Nanobody substitutions at the surface of ribonuclease VapC

The target is the bacterial ribonuclease VapC: MPSTPTEALLDVNVVIASVFADHVNHAVARKFVEGLARFHTTPTIQGGFLRFATRPWKNERKEEQPPRLTMAAALARLREFTSVSGHAFLPDDAPFTNLGLRSMQGHRQWTDAYLLHLARAHGLALVSLESRMSNLDDAAKPVLFVVA

The starting binder is a nanobody of 126 residues: QVQLVESGGGSVQAGGSLRLSCAASGNISSIKYMGWFRQAPGKEREGVAALRTSDGNTYYADSVKGRFTVSLDNAKNTVYLQMNSLKPEDTALYYCAATASGSDGRGFLRGFVDYWGQGTQVTVSA

In silico complex, binder last:
Amino acid sequence: MPSTPTEALLDVNVVIASVFADHVNHAVARKFVEGLARFHTTPTIQGGFLRFATRPWKNERKEEQPPRLTMAAALARLREFTSVSGHAFLPDDAPFTNLGLRSMQGHRQWTDAYLLHLARAHGLALVSLESRMSNLDDAAKPVLFVVA
Amino acid sequence: QVQLVESGGGSVQAGGSLRLSCAASGNISSIKYMGWFRQAPGKEREGVAALRTSDGNTYYADSVKGRFTVSLDNAKNTVYLQMNSLKPEDTALYYCAATASGSDGRGFLRGFVDYWGQGTQVTVSA
């Protein structure tokens, strides 16, 4: 069993879950992030949060819903999250052209592969709610930690 | 759905005391932690004191421990910050804060907070 990290890069789904109290994984994501001594977000992750917060969505009954937040409110929420003690900005400093691609299948996987690569390049775990990313990780020396 | 309104700020000479109040309204039964943050000009906002509503346990920043006391009056839904032995370094805008989620008071002091007040100014002159 991999040990729980004390410092990590956060996948966007962890940021979303820890910020939105009505998220099904809010309690577990919030508790996990509170337990990190240091945690990082990149412009890619921050942009993913803003996009999620400001786009239309469908509820469990497939009914169209308006955006969760205005852009101003989403930026305010992100500013609060990034102001938490222990947060540190991480630049997107790895070119996409340097990604090592073993099993990337399509457009949905490039961000996952990039985040794994970036976390590895900075000596960080990548913390995510999504276990399927493990197929893109290095099986011998994984950086992915899945929050259960 | 929770509103926080601070009062009690003002000017005082070093060595003096002030008591801040924060009245909470709305869905206050959901609140797990309440407390205080401060932000001096040009500095990051920092946690000052936190109180767990379930048992009254308290948490303090090292810079204020022994000088500041946080307390809660459940009948009035009001949290207080008693500030004694004030120093010029305590000059800041003080914010009341609350959270309905979270696992401990140290997380609260780090800024894992759901609700903020608008702040009350404390100025400590030499």
């Amino acid at each position: 069993m991999p040990s729980t990290p004390t410092e990590a890069l956060l996948d966007v789904n962890v940021v979303i879950a820890s910020v939105f109290a009505d998220h099904v994984n809010h309690a577990v994501a919030r508790k996990f992030v509170e337990g990190l001594a240091r945690f990082h977000t990149t412009p890619t992750i921050q942009g993913g949060f803003l996009r999620f917060a400001t786009r239309p969505w469908k509820n469990e009954r497939k009914e169209e819903q308006p955006p969760r937040l205005t852009m101003a409110a989403a930026l305010a929420r992100l500013r609060e999250f990034t102001s938490v003690s222990g947060h540190a900005f991480l630049p997107d400093d790895a070119p996409f052209t340097n990604l090592g691609l073993r099993s990337m299948q399509g457009h949905r996987q490039w961000t996952d592969a990039y985040l794994l690569h970036l976390a590895r390049a900075h000596g960080l775990a990548l913390v995510s709610l999504e276990s399927r990313m493990s197929n893109l990780d290095d099986a011998a020396k994984p950086v992915l930690f899945v929050v259960a | 759905q929770v509103q926080l309104v601070e009062s009690g700020g003002g000017s005082v000479q070093a060595g003096g005391s002030l008591r801040l109040s924060c009245a909470a309204s709305g869905n206050i039964s959901s609140i797990k932690y309440m407390g205080w943050f401060r932000q001096a000009p040009g500095k990051e906002r920092e946690g000052v004191a936190a109180l767990r509503t379930s048992d009254g346990n308290t948490y303090y920043a090292d810079s204020v421990k022994g000088r500041f006391t946080v307390s809660l009056d459940n009948a009035k839904n009001t949290v207080y910050l008693q500030m004694n032995s004030l120093k010029p370094e305590d000059t800041a805008l003080y914010y009341c804060a609350a959270t309905a989620s979270g696992s401990d008071g140290r997380g609260f002091l780090r800024g894992f907070v759901d609700y903020w007040g608008q702040g009350t100014q404390v100025t400590v002159s030499a």

Residues are numbered sequentially along each chain, not by an antibody scheme. All structures and outcomes here are computed, and none has been checked by experiment.

The site includes a helical stretch of the target bearing H26, R30, V33 and E34, together with strand residue F39, helix residue E80 and loop residues L36, V84 and S85. The binder meets it mostly through CDR3, where T99, S101, S103, D104, R110, F112 and D114 make contact. Its framework residues R45 and W116 meet target E80. Each trial modifies the current lead, initially the starting binder, and is compared with it.

1. Problem: Would S101V+G102M+G111R, all in CDR3, help or hurt the interaction with the target? Solution: Hurt, and badly, the prediction says. Binder S101 hydrogen-bonds to target H26 and R30, while G102 grazes target R30 and E34, and G111 grazes V84. Valine has no hydroxyl, and long side chains may not fit where the glycines sit. The variant has no reliable placement on the target, so these explanations are inferences.

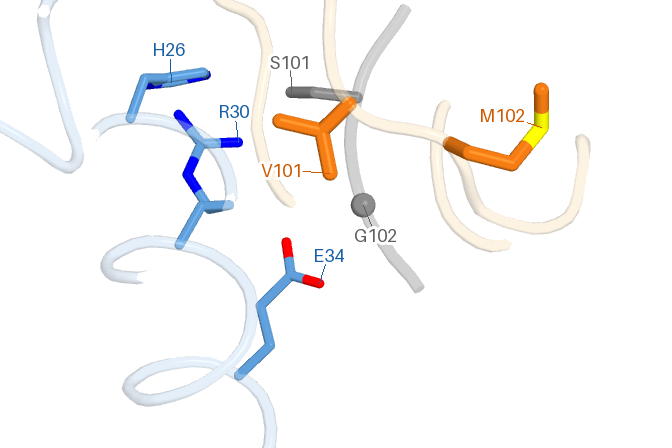
S101V and G102M near target H26, R30 and E34, with old side chains gray, new ones orange and target residues blue. Only one of the repeated predictions is pictured each time, with dashes for its possible hydrogen bonds; the text counts only contacts that most of the models share.

2. Problem: Does the D104R+F112Q variant bind more tightly than the current lead? Solution: No; predicted binding is far weaker, with no dependable pose. Replacing binder D104 removes a negative charge near target E34, which looks attractive. But binder F112 lies against target R30, V33, E34, F39 and V84, and polar glutamine is probably a poor match for that largely nonpolar patch.

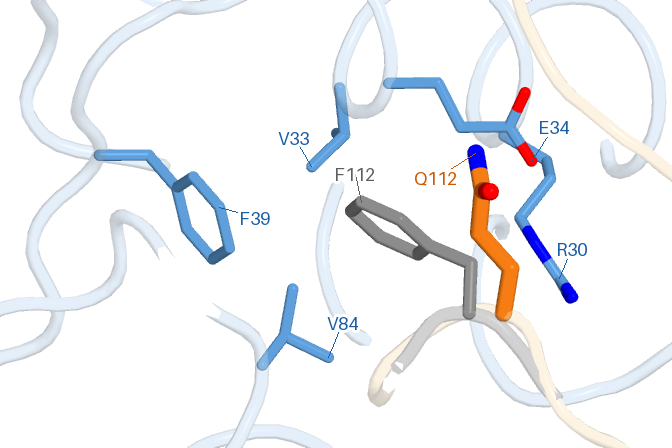
F112Q, overlaid on the earlier design's pose, with target R30, V33, E34, F39 and V84.

3. Problem: Suppose S101D+S103G+R110S were introduced. What would happen to binding? Solution: It would probably weaken greatly, and the model cannot settle on a complex. Binder R110 hydrogen-bonds to the backbone of target E34, L36 and S85, a span too wide for serine. Binder S103 also gives up the hydroxyl that bonds to target E34, and S101 changes too, so the blame cannot be apportioned.

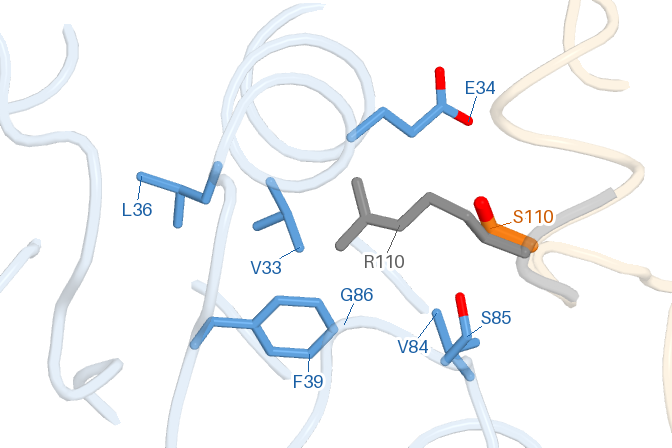
R110S among target residues including E34, L36 and S85.

4. Problem: Would S101Y+R110I+F112Y help or hurt? Solution: Hurt severely, by prediction, leaving the binder's position uncertain. Isoleucine has no side-chain donors to replace those of binder R110. Tyrosine keeps the ring at 112 but may push a hydroxyl into the nonpolar patch, and at 101 it is much bulkier than the serine beside target H26.

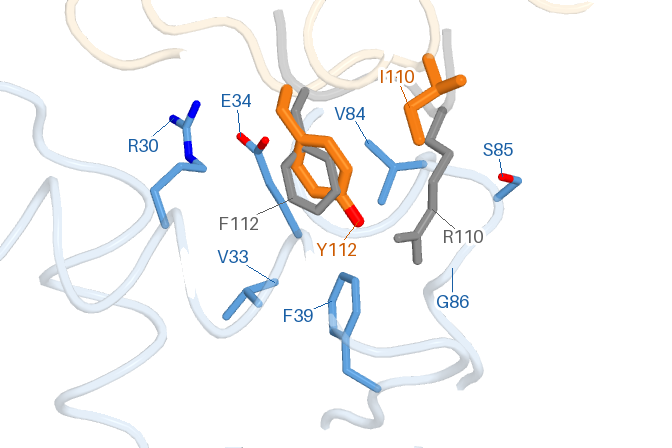
F112Y and R110I with target residues including V33, F39, V84 and S85.

5. Problem: Does the S103R+R110N variant hold the target more tightly? Solution: No; it is expected to bind much more weakly, and no trustworthy pose emerges. Arginine at binder 103 could in principle pair with target E34, but it would also sit near the positive R30 and K31. Asparagine at 110 can donate hydrogen bonds, yet probably lacks arginine's reach to the target backbone.

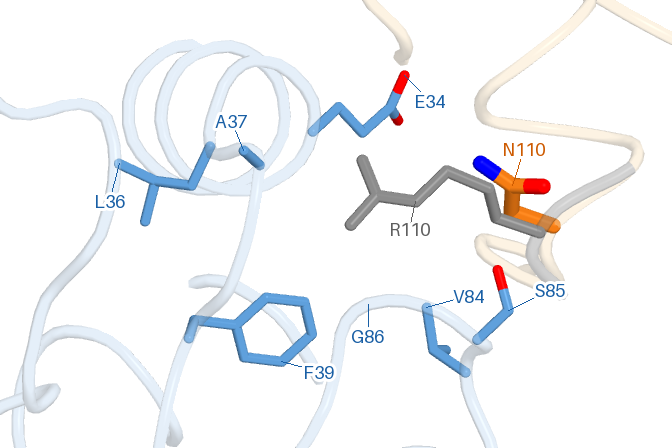
R110N with target residues including E34, L36 and S85.

6. Problem: Suppose the binder carried T99S+S103D+F112S. How would binding respond? Solution: It would likely fall sharply, with no credible docking. Serine at 99 retains a hydroxyl like the one that bonds to target R30. The other substitutions look harsher: aspartate at 103 brings a negative charge toward target E34, and serine at 112 removes the ring covering V33, F39 and V84.

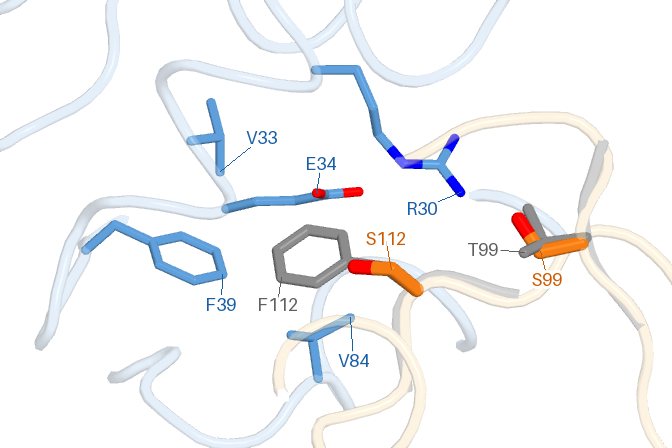
F112S and T99S, superimposed on the earlier design's pose, with target R30, V33, E34, F39 and V84.

7. Problem: Would S103F+D114Y help or hurt? Solution: Hurt considerably, according to the model. Binder F103 rests against target K31 and keeps its backbone hydrogen bond to E34, but loses the side-chain one. Binder Y114 packs against target V19, A21 and R77, and hydrogen-bonds to H26, R30 and the V19 backbone. However, the salt bridge from D114 to R30 is gone. The added contacts apparently do not repay the lost polar pairings.

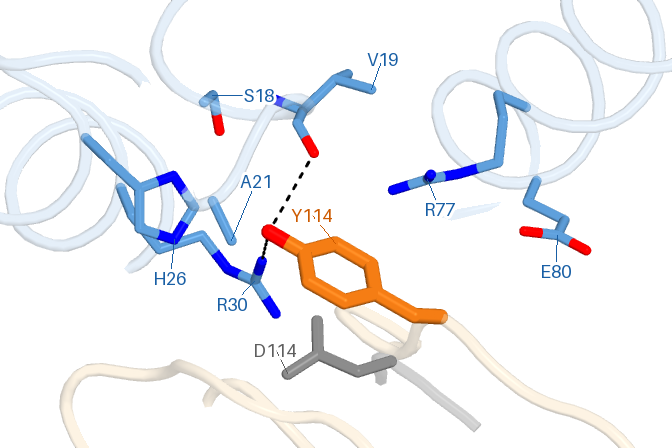
D114Y with target residues including V19, A21, H26, R30 and R77.

8. Problem: Is binding tighter with G102D+S103R+G111A? Solution: No; it is computed to be far weaker, without a well-defined complex. Binder S103 again loses its small hydroxyl side chain beside target E34. The two glycines scarcely contact the target, but glycine permits backbone angles that other residues resist, so replacing them might distort CDR3.

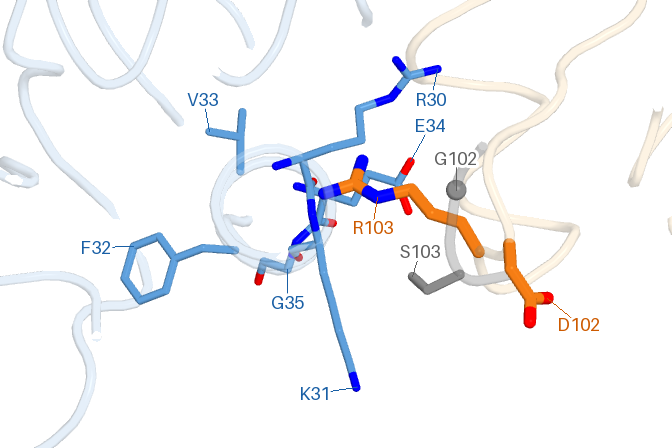
S103R and G102D, placed on the earlier design's pose, beside target residues R30 through G35.

9. Problem: Suppose F112L+D114N were introduced. What would become of binding? Solution: It would probably deteriorate greatly, and the pose becomes unreliable. Both substitutions look conservative. Yet leucine lacks the broad, flat face that binder F112 presents to the target, and neutral asparagine cannot form the salt bridge of binder D114 with target R30. Either loss could be responsible.

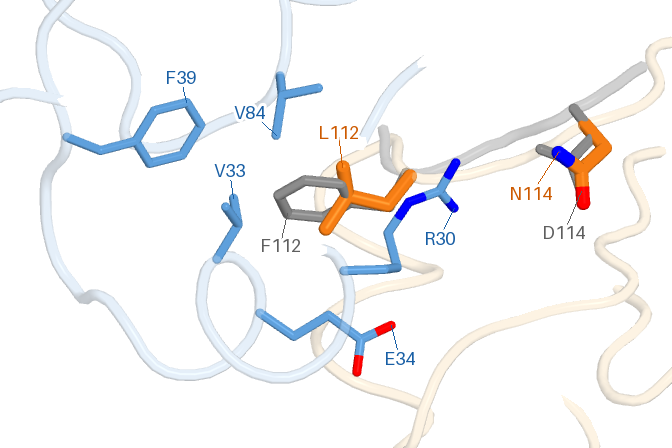
F112L and D114N with target R30, V33, E34, F39 and V84.

10. Problem: Would S101Q+D104Q+R110Y help or hurt? Solution: Hurt a great deal, in the prediction, which finds no convincing arrangement. Neutralizing binder D104 should ease repulsion from target E34, but any benefit is hidden. Glutamine at 101 may be too long for the serine's bonds to target H26 and R30, and tyrosine's single hydroxyl is unlikely to replace the several donors of binder R110.

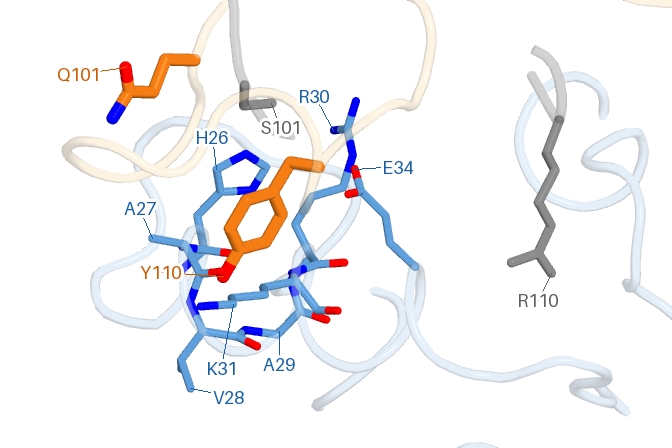
R110Y and S101Q, laid over the earlier design's pose, with target H26 through K31 and E34.

11. Problem: Does S101W+R110Q give a tighter binder? Solution: No; modelled binding is much weaker, and the binder cannot be placed with confidence. Tryptophan may crowd the space beside target H26 and R30. Glutamine at binder 110 is polar and fairly long, but lacks the positive charge that suits the backbone carbonyls of target E34, L36 and S85.

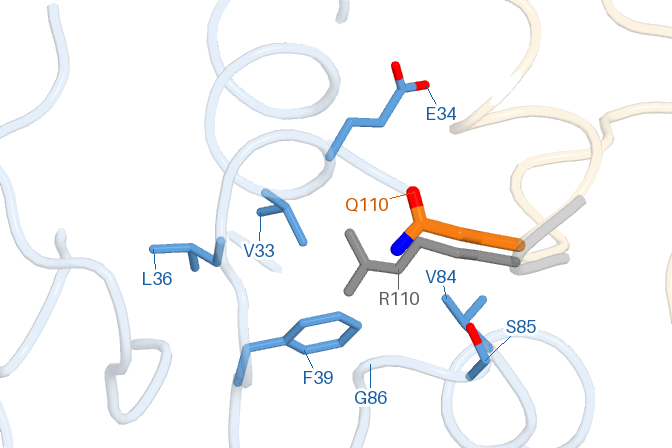
R110Q with target residues including E34, L36, V84 and S85.

12. Problem: Suppose S101D+R110K were made. What would happen to binding? Solution: It would probably weaken, though less drastically than in the preceding trials. Binder K110 keeps the hydrogen bonds to the backbone of target E34 and L36, plus the packing and backbone pairing with S85, but loses its side-chain bond to S85. Binder D101 lies against target H26 without the serine's hydrogen bonds, and S103 gains contact with target K31. A long, positive side chain at 110 seems to preserve much of the arrangement.

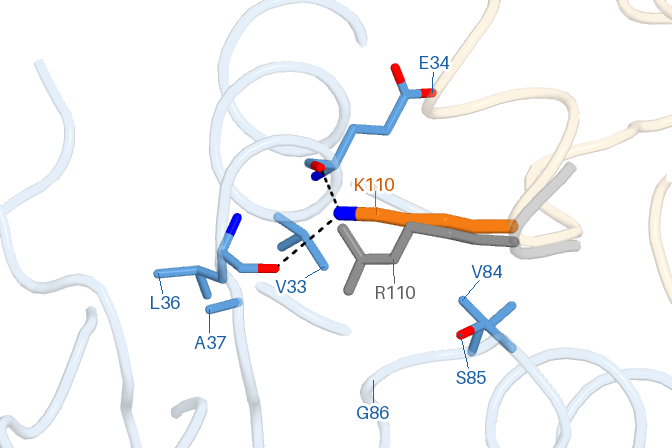
R110K with target residues including E34, L36 and S85.

13. Problem: Would R52S+T99N+G105A help or hurt? Solution: Help, the model predicts, and this variant becomes the current lead. Binder position 52, in CDR2, and position 105, in CDR3, make no persistent target contact before or after. N99 only brushes target R30, to which T99 was hydrogen-bonded. The contacts do not explain the gain, and no single substitution can be credited.

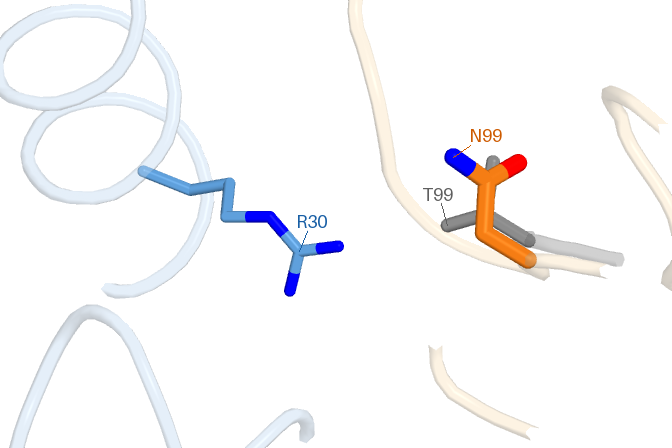
T99N beside target R30.

14. Problem: Does adding S101T+F112H+D114N tighten binding over the new current lead? Solution: No; predicted binding is far weaker, and the pose is left in doubt. Threonine keeps a hydroxyl where binder S101 bonds to target H26. Histidine, however, is smaller and more polar than F112, probably a poorer cover for target V33, F39 and V84, and asparagine again removes the charge paired with R30.

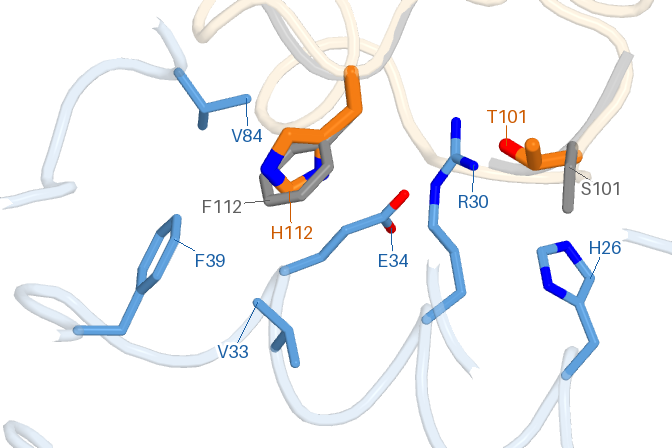
F112H and S101T, set onto the earlier design's pose, with target H26, R30, V33, E34, F39 and V84.

15. Problem: Suppose F108W+L109F were introduced into CDR3. How would binding change? Solution: It would likely improve, and the variant becomes the current lead, retaining R52S+T99N+G105A. Neither position contacts the target steadily, before or after, but other contacts shift. Binder S101 loses its bonds to target H26 and R30, while S103 gains one to R30. A backbone hydrogen bond to target E34 passes from S103 to D104, and binder D114 now packs against target A21. The larger aromatic side chains may be reshaping the loop from behind.

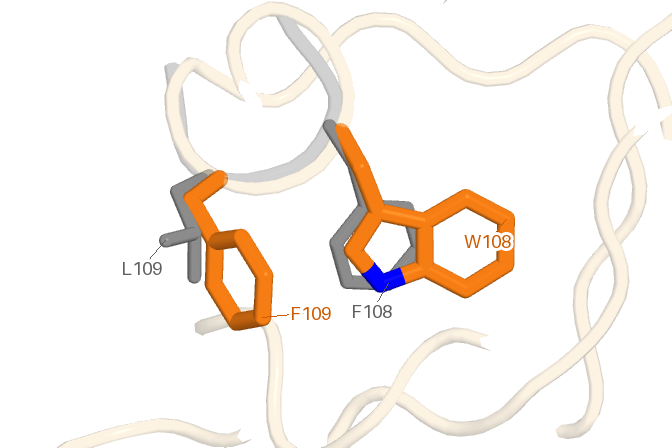
F108W and L109F, with no target residue near enough to be drawn.

16. Problem: Would S103R+G111M help or hurt? Solution: Hurt heavily, by computation, with no secure pose. Binder S103 now hydrogen-bonds to both target R30 and E34, and arginine would put a bulky positive group beside R30. Methionine may also crowd the spot where binder G111 skims target V84. The current lead stands.

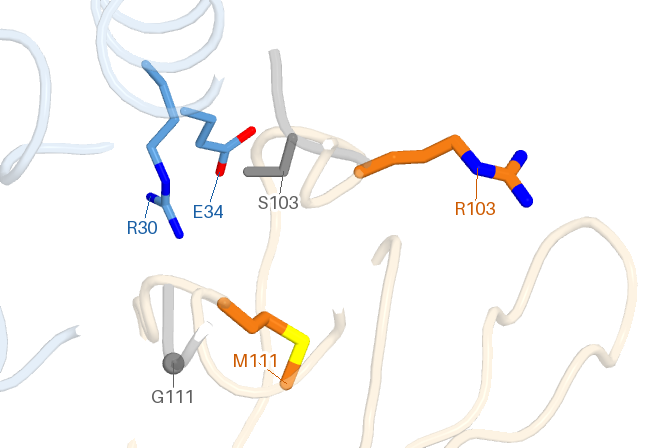
S103R and G111M with target R30 and E34.

The best design overall comes from trial 15 and carries R52S+T99N+G105A+F108W+L109F. Its modelled interface is confident, and it is predicted to bind far better than the starting binder.

Its sequence is: QVQLVESGGGSVQAGGSLRLSCAASGNISSIKYMGWFRQAPGKEREGVAALSTSDGNTYYADSVKGRFTVSLDNAKNTVYLQMNSLKPEDTALYYCAANASGSDARGWFRGFVDYWGQGTQVTVSA

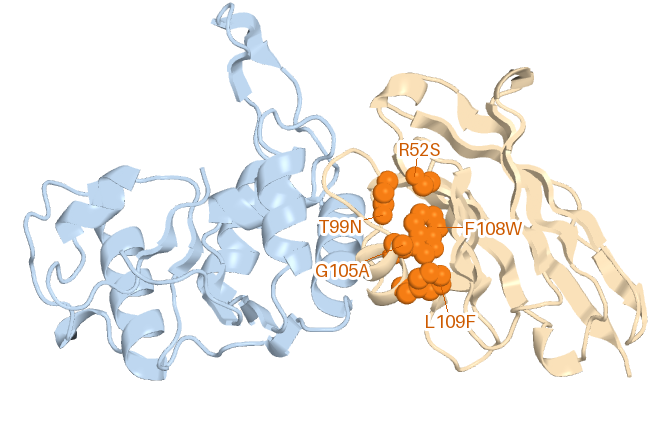
The whole final complex, with the target pale blue, the binder pale orange and side chains that differ from the start as orange spheres.

What does this target want from a binder? The predictions favor arginine at binder 110, reaching the backbone of target E34, L36 and S85, and phenylalanine at 112, covering the patch around V33, F39 and V84. They favor a small hydroxyl side chain at 103, bonding to target R30 and E34, and aspartate at 114, forming a salt bridge with R30 and a hydrogen bond with H26. The backbone of binder D104 bonds to target E34 despite their like charges, while binder Y115 rests on A21 and W116 hydrogen-bonds to E80.

The predictions disfavor short or uncharged residues at 110, polar or smaller ones at 112, bulk or charge at 103 and loss of the charge at 114. Variants replacing S101, G102 or G111 also fare poorly. Since every trial combines substitutions, these preferences are inferred from recurring patterns. Both predicted gains come from keeping the central contact residues and changing positions at the edge of the interface or away from it.